# Substitutions in a minibinder against a Vibrionaceae DUF4157 domain-containing protein

The binder covered a mostly helical surface of its target, a DUF4157 domain-containing protein from Vibrionaceae. There, a hydrophobic patch of isoleucine and valine lay between a histidine and a polar stretch of lysine, glutamine, asparagine and glutamate.

Target sequence: MPIKQFDKWIDSIVSKYEIEAQCCSKFSDVFLGYYSPEYLAKCKFVVTDVIPKPDIPELRHIGLGDFLDMDCGAITYKHMYFMKPQHQENLEIHIHELMHTIQWEQLGGEGFLKRYVQEINEHGYDNAPLENMAYDLGRSFKSGGAAVDVANLVREKI

Starting minibinder, 64 residues: MSNLNAGDLEYIQALMPIKTDDEIFELYSEFYTEKAFEILRDRFSDNPELKGFFERMIEKHRAQ

The predicted pose of the binder on its target:
């Protein structure tokens, strides 16, 4: 039940911000080899001081209390991510959040949420495998590592 | 290294006197895996009621 409520809330947030969101197509050159231009055209981001989070108290009961209370710099909901203004030029954060859009697409709306909750409860927020995958990609990109096809990488690891 | 705090656990504890172990497991086993309950058992090993409860949840996972 809380996961279905969260999934519905996510759809409402994506709908609410659809018009003001920026298209990720602007990253087609810089992320060549990581994300196809066709995929980036489906992804959007919103720069905002206030990152939207659900007001669904039951999420605490399944292990998302820290998620609800944390002050995050960026969050992904399906194909749309939100980030604070100080991060809007940080390509490492963009490549990181774009990996979450692929994880969401491959796991499904509710599937991603359930997996993420299980990972948090097993590993803690900072060590969730879905998050570590995105951090590893960001570090490789920042250090000048070879591009990897992110859709294939995610498919292999999930 | 679960980040579950005392407040989140209080809600599960509030259910223990009013729901059966089977009812609680049905509500939470999708979100708390066997490994997650093992971590909680060890974290609260000095509280016999909680330790025993988490041991029963672990056994329910293993019986599936």
């Amino acid at each position: 039940m809380p996961i279905k409520q969260f999934d519905k809330w996510i759809d409402s947030i994506v709908s609410k911000y659809e018009i003001e969101a920026q298209c990720c197509s602007k990253f087609s050159d810089v992320f060549l080899g990581y994300y196809s231009p066709e995929y980036l055209a489906k992804c959007k981001f919103v720069v905002t001081d206030v990152i939207p989070k659900p007001d669904i108290p039951e999420l605490r009961h399944i292990g998302l209390g820290d998620f609800l209370d944390m002050d995050c710099g960026a969050i992904t909901y399906k194909h749309m991510y939100f980030m604070k203004p100080q991060h809007q030029e940080n390509l490492e954060i963009h490549i990181h959040e774009l990996m979450h859009t692929i994880q969401w697409e491959q796991l499904g709306g509710e599937g991603f949420l359930k997996r993420y909750v299980q990972e948090i409860n097993e590993h803690g927020y900072d060590n969730a495998p879905l998050e570590n995958m995105a951090y590893d990609l960001g570090r490789s990109f920042k250090s000048g590592g070879a591009a990897v096809d992110v859709a294939n990488l995610v498919r292999e690891k999930i | 290294m679960s980040n579950l705090n005392a407040g989140d656990l209080e809600y599960i504890q509030a259910l223990m006197p009013i729901k059966t172990d089977d009812e609680i497991f049905e509500l939470y086993s999708e979100f708390y895996t066997e490994k997650a309950f093992e971590i909680l058992r060890d974290r609260f090993s000095d509280n016999p009621e909680l330790k025993g409860f988490f041991e029963r949840m672990i056994e329910k996972h293993r019986a599936q």

Nothing was measured: all structures and outcomes here were computed predictions. Each trial made substitutions in the template, meaning the best design up to that point, and was compared with it.

## Trial 1

The substitutions were Y to R at position 11 and Y to I at position 32. In the starting binder, Y11 in helix 1 rested on target H61, and loop residue Y32 lay against target I62 and N121. Carrying both, the binder was predicted to bind far worse than the template, which was kept.

The variant could not be placed reliably on the target. Losing broad aromatic surfaces was a plausible cause, though neither substitution was tested alone.

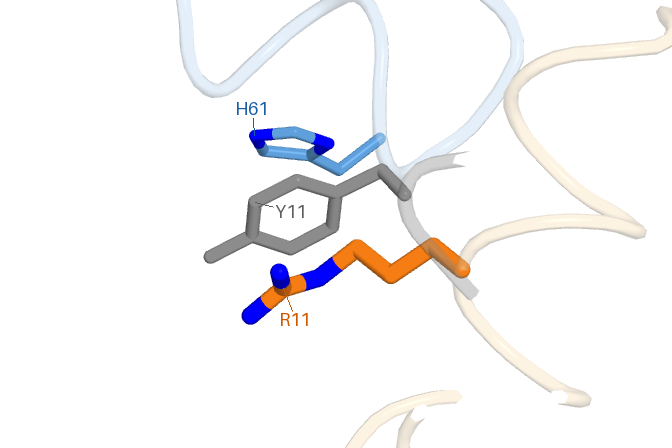
Y to R at position 11 beside target H61, with the old side chain gray, the new one orange and target residues blue. Throughout, dashed lines are the polar contacts of just the one model drawn; a bond that most other predictions lack is treated as absent in the text.

## Trial 2

Helix 2 received I to L at position 24 and L to Y at position 27, where neither old residue had a lasting target contact. The variant's affinity was estimated to be close to that of the template, and it was not adopted.

The longer Y27 reached target P2 and I62. Meanwhile, binder Y28 came away from target H61 and I62, and binder T33 lost its packing against target E122, so gains and losses may have cancelled.

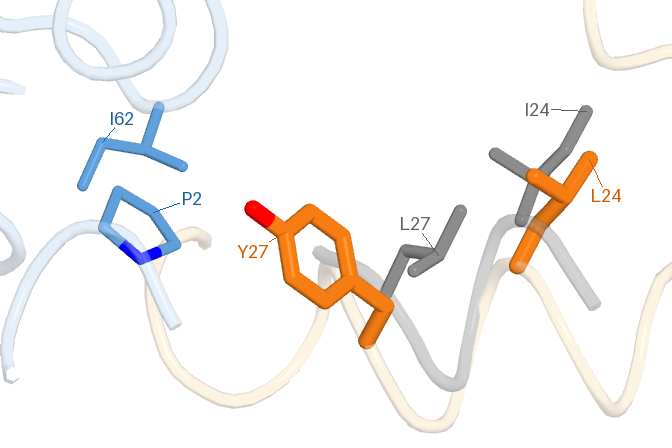
L to Y at position 27 and I to L at position 24, with target P2 and I62.

## Trial 3

This trial combined L to Y at position 27, Y to M at position 28 and Y to F at position 32. Binder L27 had no regular partner, Y28 touched target H61 and I62, and Y32 touched target I62 and N121. The substitutions left an equally good binder in the prediction, and the template stood.

Y27 met target I62, while M28 held no contact. Binder N3 gained target D66, and T33 lost its packing on target E122. F32 kept the tyrosine's partners, suggesting that the hydroxyl was dispensable.

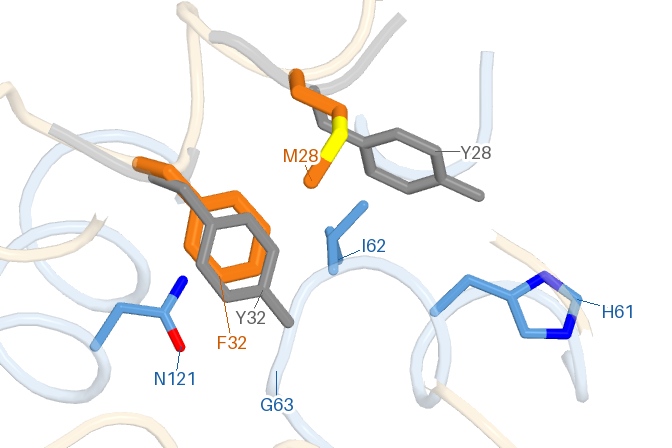
Y to F at position 32 and Y to M at position 28, with target H61, I62, G63 and N121.

## Trial 4

The substitutions were I to L at position 24, Y to F at position 32 and, in helix 3, F to H at position 44. Of the old residues, only Y32 consistently touched the target, at I62 and N121. Introducing the three increased the predicted affinity, and the variant became the template.

F32 kept those contacts, while L24 and H44 stayed off the interface. Elsewhere, binder D8 gained a hydrogen bond to target H61 and binder N3 met target G63, although Y28 and T33 lost packing. A small resettling of the binder may have helped, but no single substitution could be credited.

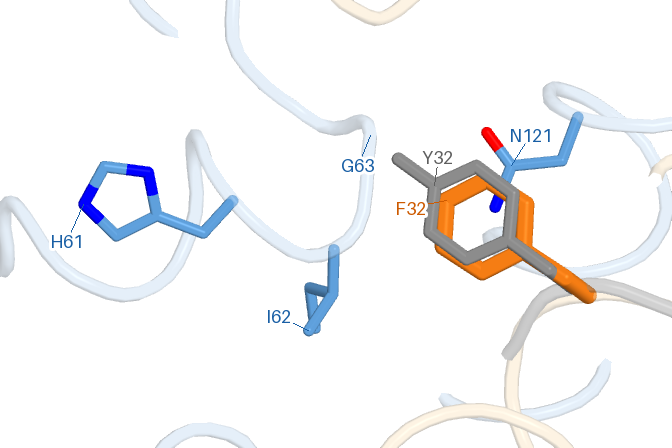
Y to F at position 32, with target H61, I62, G63 and N121.

## Trial 5

Helix 1 took L to Q at position 15 and P to K at position 17, alongside L to Y at position 27. None of the old residues held a target contact. With these, the prediction was that the binder might well bind more avidly, and all three were carried forward.

Only Y27 reached the target, at P2 and I62. This tyrosine had brought no net gain in trials 2 and 3, so its value may have depended on context. Replacing a proline could also have steadied helix 1.

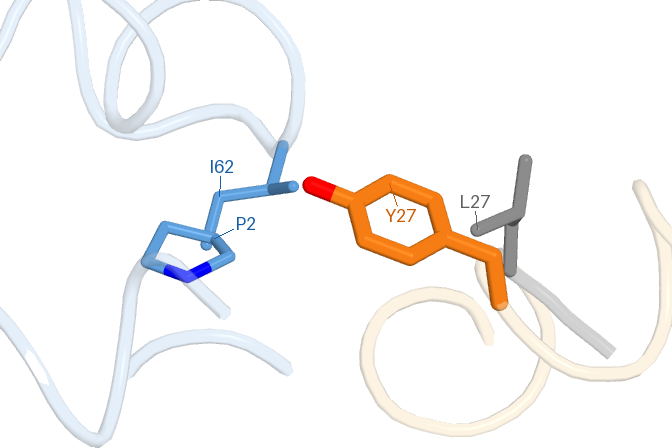
L to Y at position 27, with target P2 and I62.

## Trial 6

Next came G to K at position 7, K to L at position 19 and Y to M at position 28. Binder G7 in helix 1 and K19 in a loop had no regular partners, and Y28 only grazed target H61. Carrying these, the binder was modelled as binding far worse than the template and was set aside.

K7 lay against target R60 and formed a salt bridge with target D69, and binder N5 and D8 found new polar partners nearby. However, D8 lost its hydrogen bond to target H61, Y27 left target I62, and T33 left target Q118. The new charge pairs may have drawn the binder away from more useful contacts.

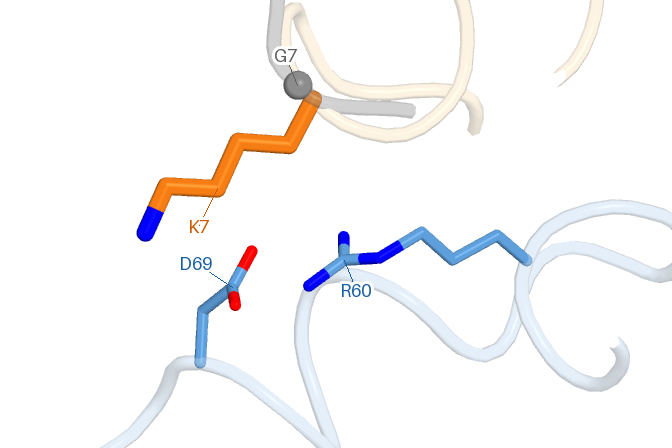
G to K at position 7, with target R60 and D69 and the old binder laid onto the new pose.

## Trial 7

The substitutions were M to G at position 1, F to M at position 31 and A to L at position 36. Binder M1 brushed target I120 and G124, and A36 in helix 3 sat against target N121. F31 in helix 2 covered target I3, I62 and V117, with a backbone hydrogen bond to target N121. The variant's affinity was estimated to be far lower than that of the template, which remained.

No dependable binding arrangement emerged. Flexible methionine may have filled the hydrophobic patch less well than a ring, and leucine may have crowded target N121.

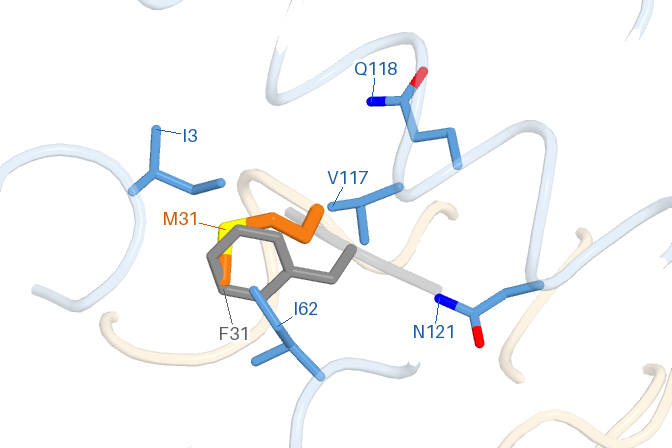
F to M at position 31, with target I3, I62, V117, Q118 and N121.

## Trial 8

This trial made K to P at position 19, A to Q at position 36 and H to F at position 44. Only A36 had a regular partner, target N121. The substitutions left a much weaker predicted binder and were dropped.

The binder sat differently, with P19 on target M1 and F44 on target H61. Q36 hydrogen bonded to target E122 and the backbone of target Q118. Glutamine perhaps did not fit where alanine had, and its new bonds belonged to a less favorable arrangement.

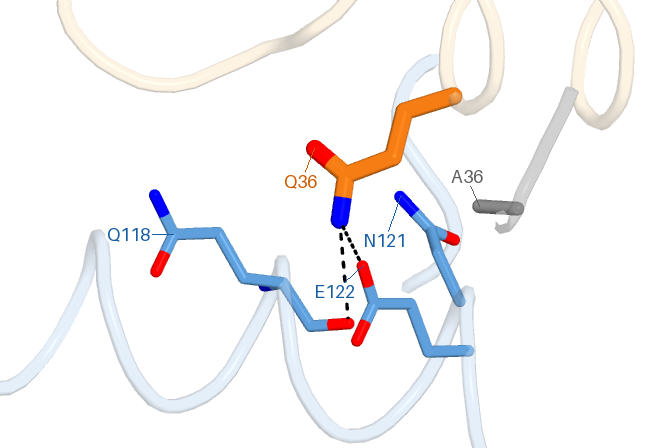
A to Q at position 36, with target Q118, N121 and E122.

## Trial 9

The substitutions were D to L at position 8, Y to M at position 28 and F to L at position 32. Binder D8 touched target R60 and hydrogen bonded to target H61, which Y28 skimmed, while F32 lay on target I62 and N121. Introducing the three sharply decreased the computed affinity, so the template was retained.

The binder's placement became uncertain. M28 had been tolerated in trial 3, which pointed tentatively to the loss of the aspartate's hydrogen bond or of the ring at position 32.

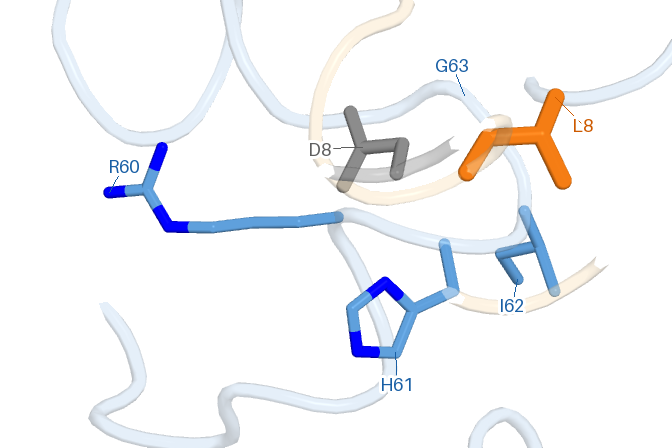
D to L at position 8, with target R60, H61, I62 and G63 and the variant laid onto the earlier design's pose.

## Trial 10

Here F to V at position 31 accompanied K to N at position 35 and A to E at position 36. Binder F31 covered the hydrophobic patch, K35 touched target E122, and A36 touched target N121. With these, the binder was expected to bind far less avidly, and none was kept.

No convincing complex was obtained. Valine has less reach than phenylalanine, and removing a positive charge while adding a negative one near target E122 could have caused repulsion.

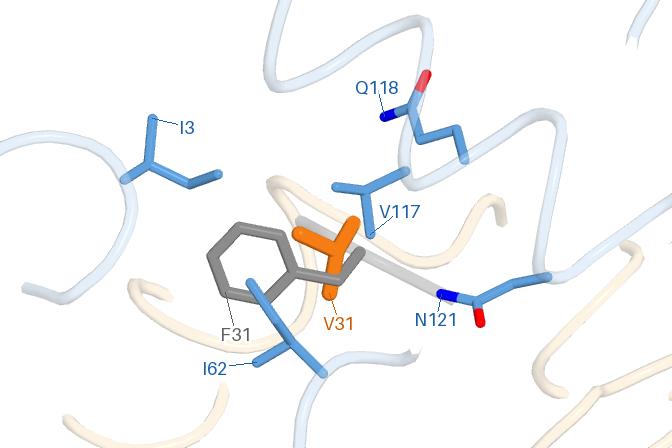
F to V at position 31, with target I3, I62, V117, Q118 and N121.

## Trial 11

The substitutions were Y to E at position 27, A to Q at position 36 and H to F at position 44. Binder Y27 lay on target P2 and I62, A36 met target N121, and H44 had no regular partner. Carrying these, the binder was predicted to bind far worse, and the template stayed.

The variant found no well-defined position. It shared Q36 and F44 with trial 8, casting suspicion on that pair, and a carboxylate probably suited the nonpolar partners of position 27 poorly.

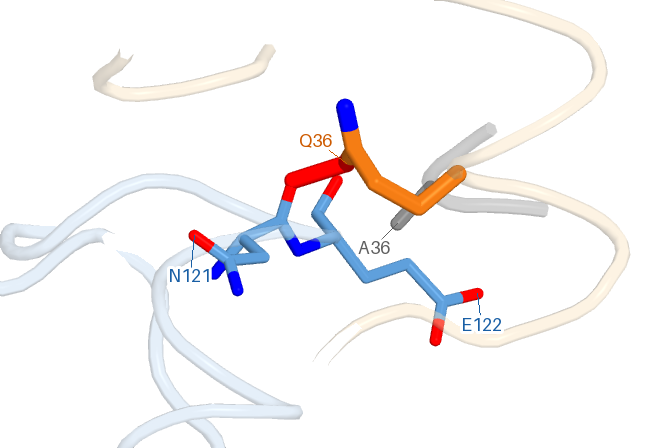
A to Q at position 36, with target N121 and E122.

## Trial 12

This trial paired F to A at position 31 with I to N at position 39. Binder F31 covered target I3, I62 and V117, and I39 in helix 3 touched target E122. The variant's affinity was estimated to be lower than that of the template, and it was not adopted.

A31 kept target I62 and the backbone hydrogen bond to target N121, but no longer reached target I3 or V117. N39 bonded to the backbone of target E122. That bond and new packing by binder N3, Y28 and E30 apparently fell short of replacing the lost hydrophobic contact. The decline was milder than with M31 or V31, hinting that their companion substitutions had contributed.

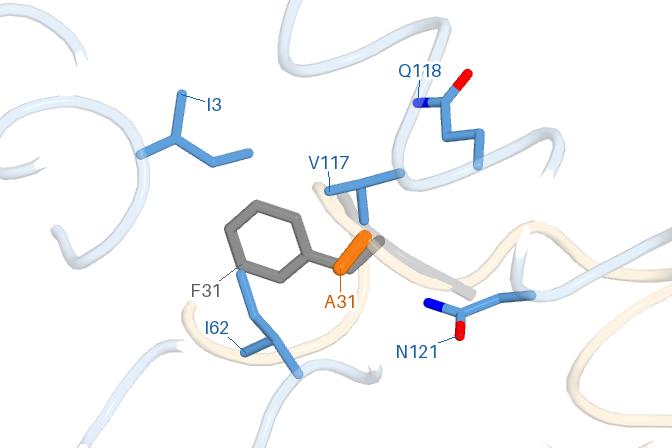
F to A at position 31, with target I3, I62, V117, Q118 and N121.

## Trial 13

The substitutions were D to K at position 8, F to E at position 32 and K to S at position 35. Binder D8 engaged target R60 and H61, F32 met target I62 and N121, and K35 met target E122. The set left a far weaker binder in the prediction and was discarded.

There was no trustworthy pose to inspect. Lysine near target R60 and glutamate against hydrophobic target I62 were both plausible mismatches.

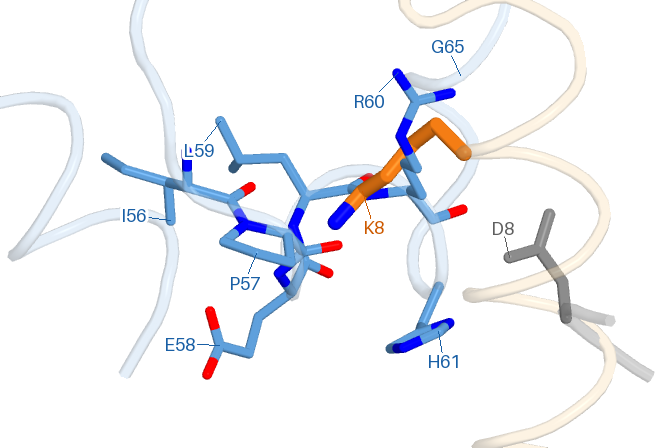
D to K at position 8, with target residues including E58, R60 and H61 and the variant laid onto the earlier design's pose.

## Trial 14

The binder received I to L at position 12 and E to Q at position 30. I12 in helix 1 had no lasting target contact. E30 in helix 2 formed a salt bridge with target K114 and a backbone hydrogen bond to target Q118. Introducing the pair increased the modelled affinity, and this variant became the template.

Q30 hydrogen bonded to target K114 and kept the backbone bond, while L12 stayed off the interface. A neutral amide may have cost less to desolvate, or leucine may have improved the binder's own packing. The contacts did not settle the question.

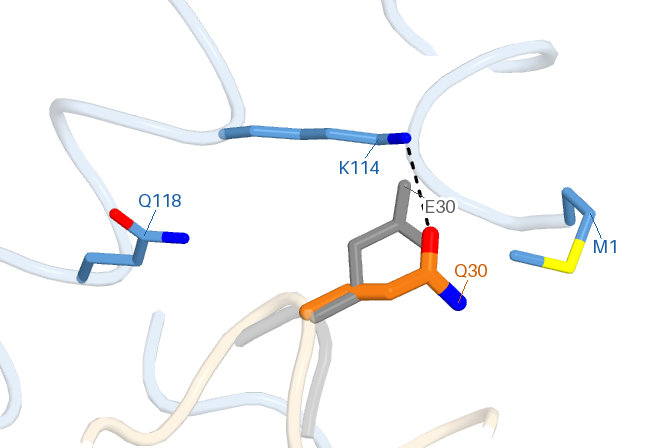
E to Q at position 30, with target M1, K114 and Q118.

## Trial 15

The substitutions were Y to K at position 27 and Q to E at position 30. Binder Y27 now rested on target M1, P2 and I62, and Q30 bonded to target K114 and Q118. With these, the binder was expected to bind much less avidly, so the template was kept.

E30 restored the salt bridge, but K27 held no contact and binder D8 lost target H61. Since earlier templates had carried E30, exchanging the ring for a charge probably accounted for part of the drop.

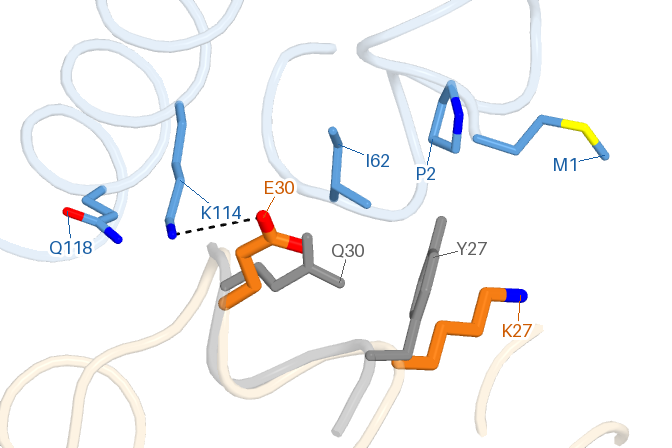
Q to E at position 30 and Y to K at position 27, with target M1, P2, I62, K114 and Q118.

## Trial 16

This trial combined Y to Q at position 11, F to W at position 32 and T to R at position 33. Binder Y11 touched target H61, and F32 touched target I62 and N121. Loop residue T33 lay against target Q118 and hydrogen bonded to target E122. Carrying these, the binder was computed to bind far worse than the template and was set aside.

Its position on the target was unresolved. Two bulkier residues may have overfilled the loop, and, as in trial 1, the ring against target H61 was gone.

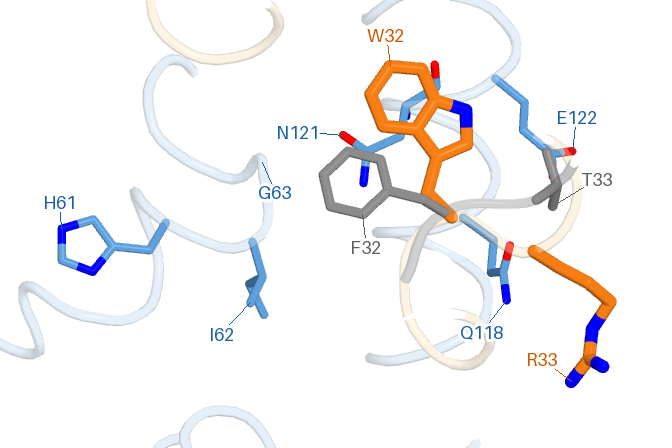
F to W at position 32 and T to R at position 33, with target H61, I62, G63, Q118, N121 and E122.

## Trial 17

The substitutions were M to H at position 1 and T to N at position 33. Binder M1 touched target G124, and T33 engaged target Q118 and E122. The variant's affinity was estimated to be close to that of the template, which stayed in place.

H1 only grazed target D66, while N33 lay against target E122 and preserved the hydrogen bond to it. A small polar side chain seemed sufficient at position 33, and the binder's first residue appeared to matter little.

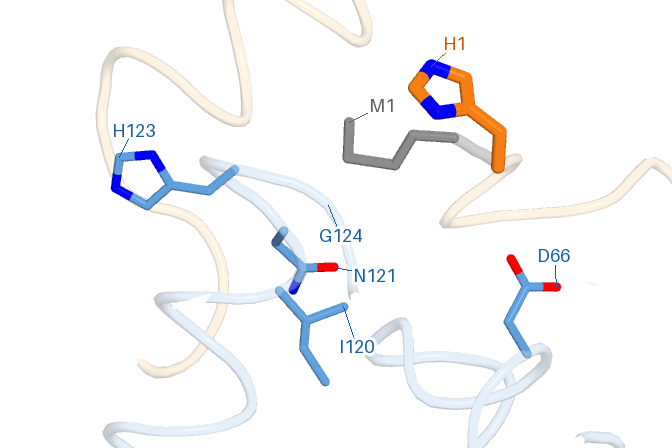
M to H at position 1, with target D66, I120, N121, H123 and G124.

## Trial 18

The substitutions were N to I at position 3, L to P at position 4 and F to D at position 31. In the binder's opening loop, N3 hydrogen bonded to target N121 and L4 touched target H61, while F31 covered the hydrophobic patch. The three left a much weaker predicted binder and were not kept.

No reliable complex emerged. Burying aspartate against target I3, I62 and V117 would likely be costly, though the altered loop could also have contributed.

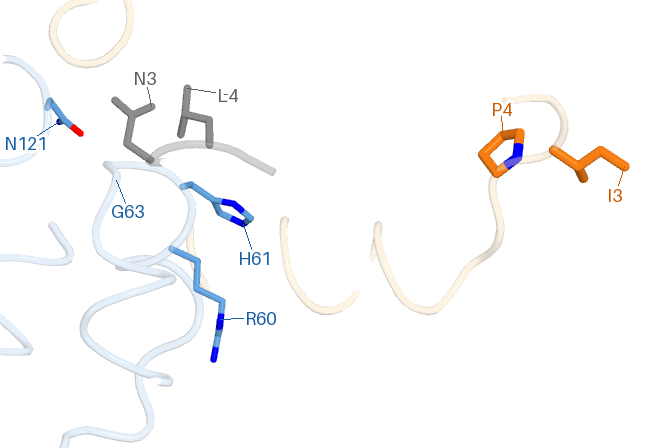
N to I at position 3 and L to P at position 4, with target R60, H61, G63 and N121 and the variant laid onto the earlier design's pose.

## The resulting design

The best design came from trial 14 and was predicted to bind far better than the start, with a confidently modelled interface. It carried L24, F32 and H44 from trial 4, Q15, K17 and Y27 from trial 5, and L12 and Q30 from trial 14.

Final sequence: MSNLNAGDLEYLQAQMKIKTDDELFEYYSQFFTEKAFEILRDRHSDNPELKGFFERMIEKHRAQ

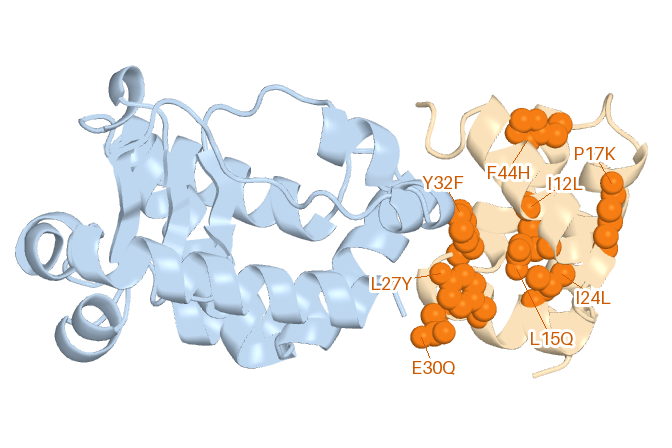
The whole final complex, with the target pale blue, the binder pale orange and side chains that differ from the start as orange spheres.

## What this target wanted from a binder

Substitutions always came in groups, so preferences at single positions remained inferences. The predictions favored aromatic binder residues around target I62: F31 reaching target I3 and V117, F or Y at position 32 beside target N121, and Y27 extending to target M1 and P2. At target H61, they favored a hydrogen bond from binder D8 and the ring of Y11.

Along the polar stretch, the favored binder had Q30 at target K114, a small hydrogen bonding residue (T or N) at position 33, a compact A36 against target N121, and K35 and I39 beside target E122.

The predictions disfavored variants with charges at binder positions 27, 31 or 32, larger residues at position 36, or replacements for D8 or Y11. Extra salt bridges and hydrogen bonds brought no predicted benefit when the central contacts were displaced along the way.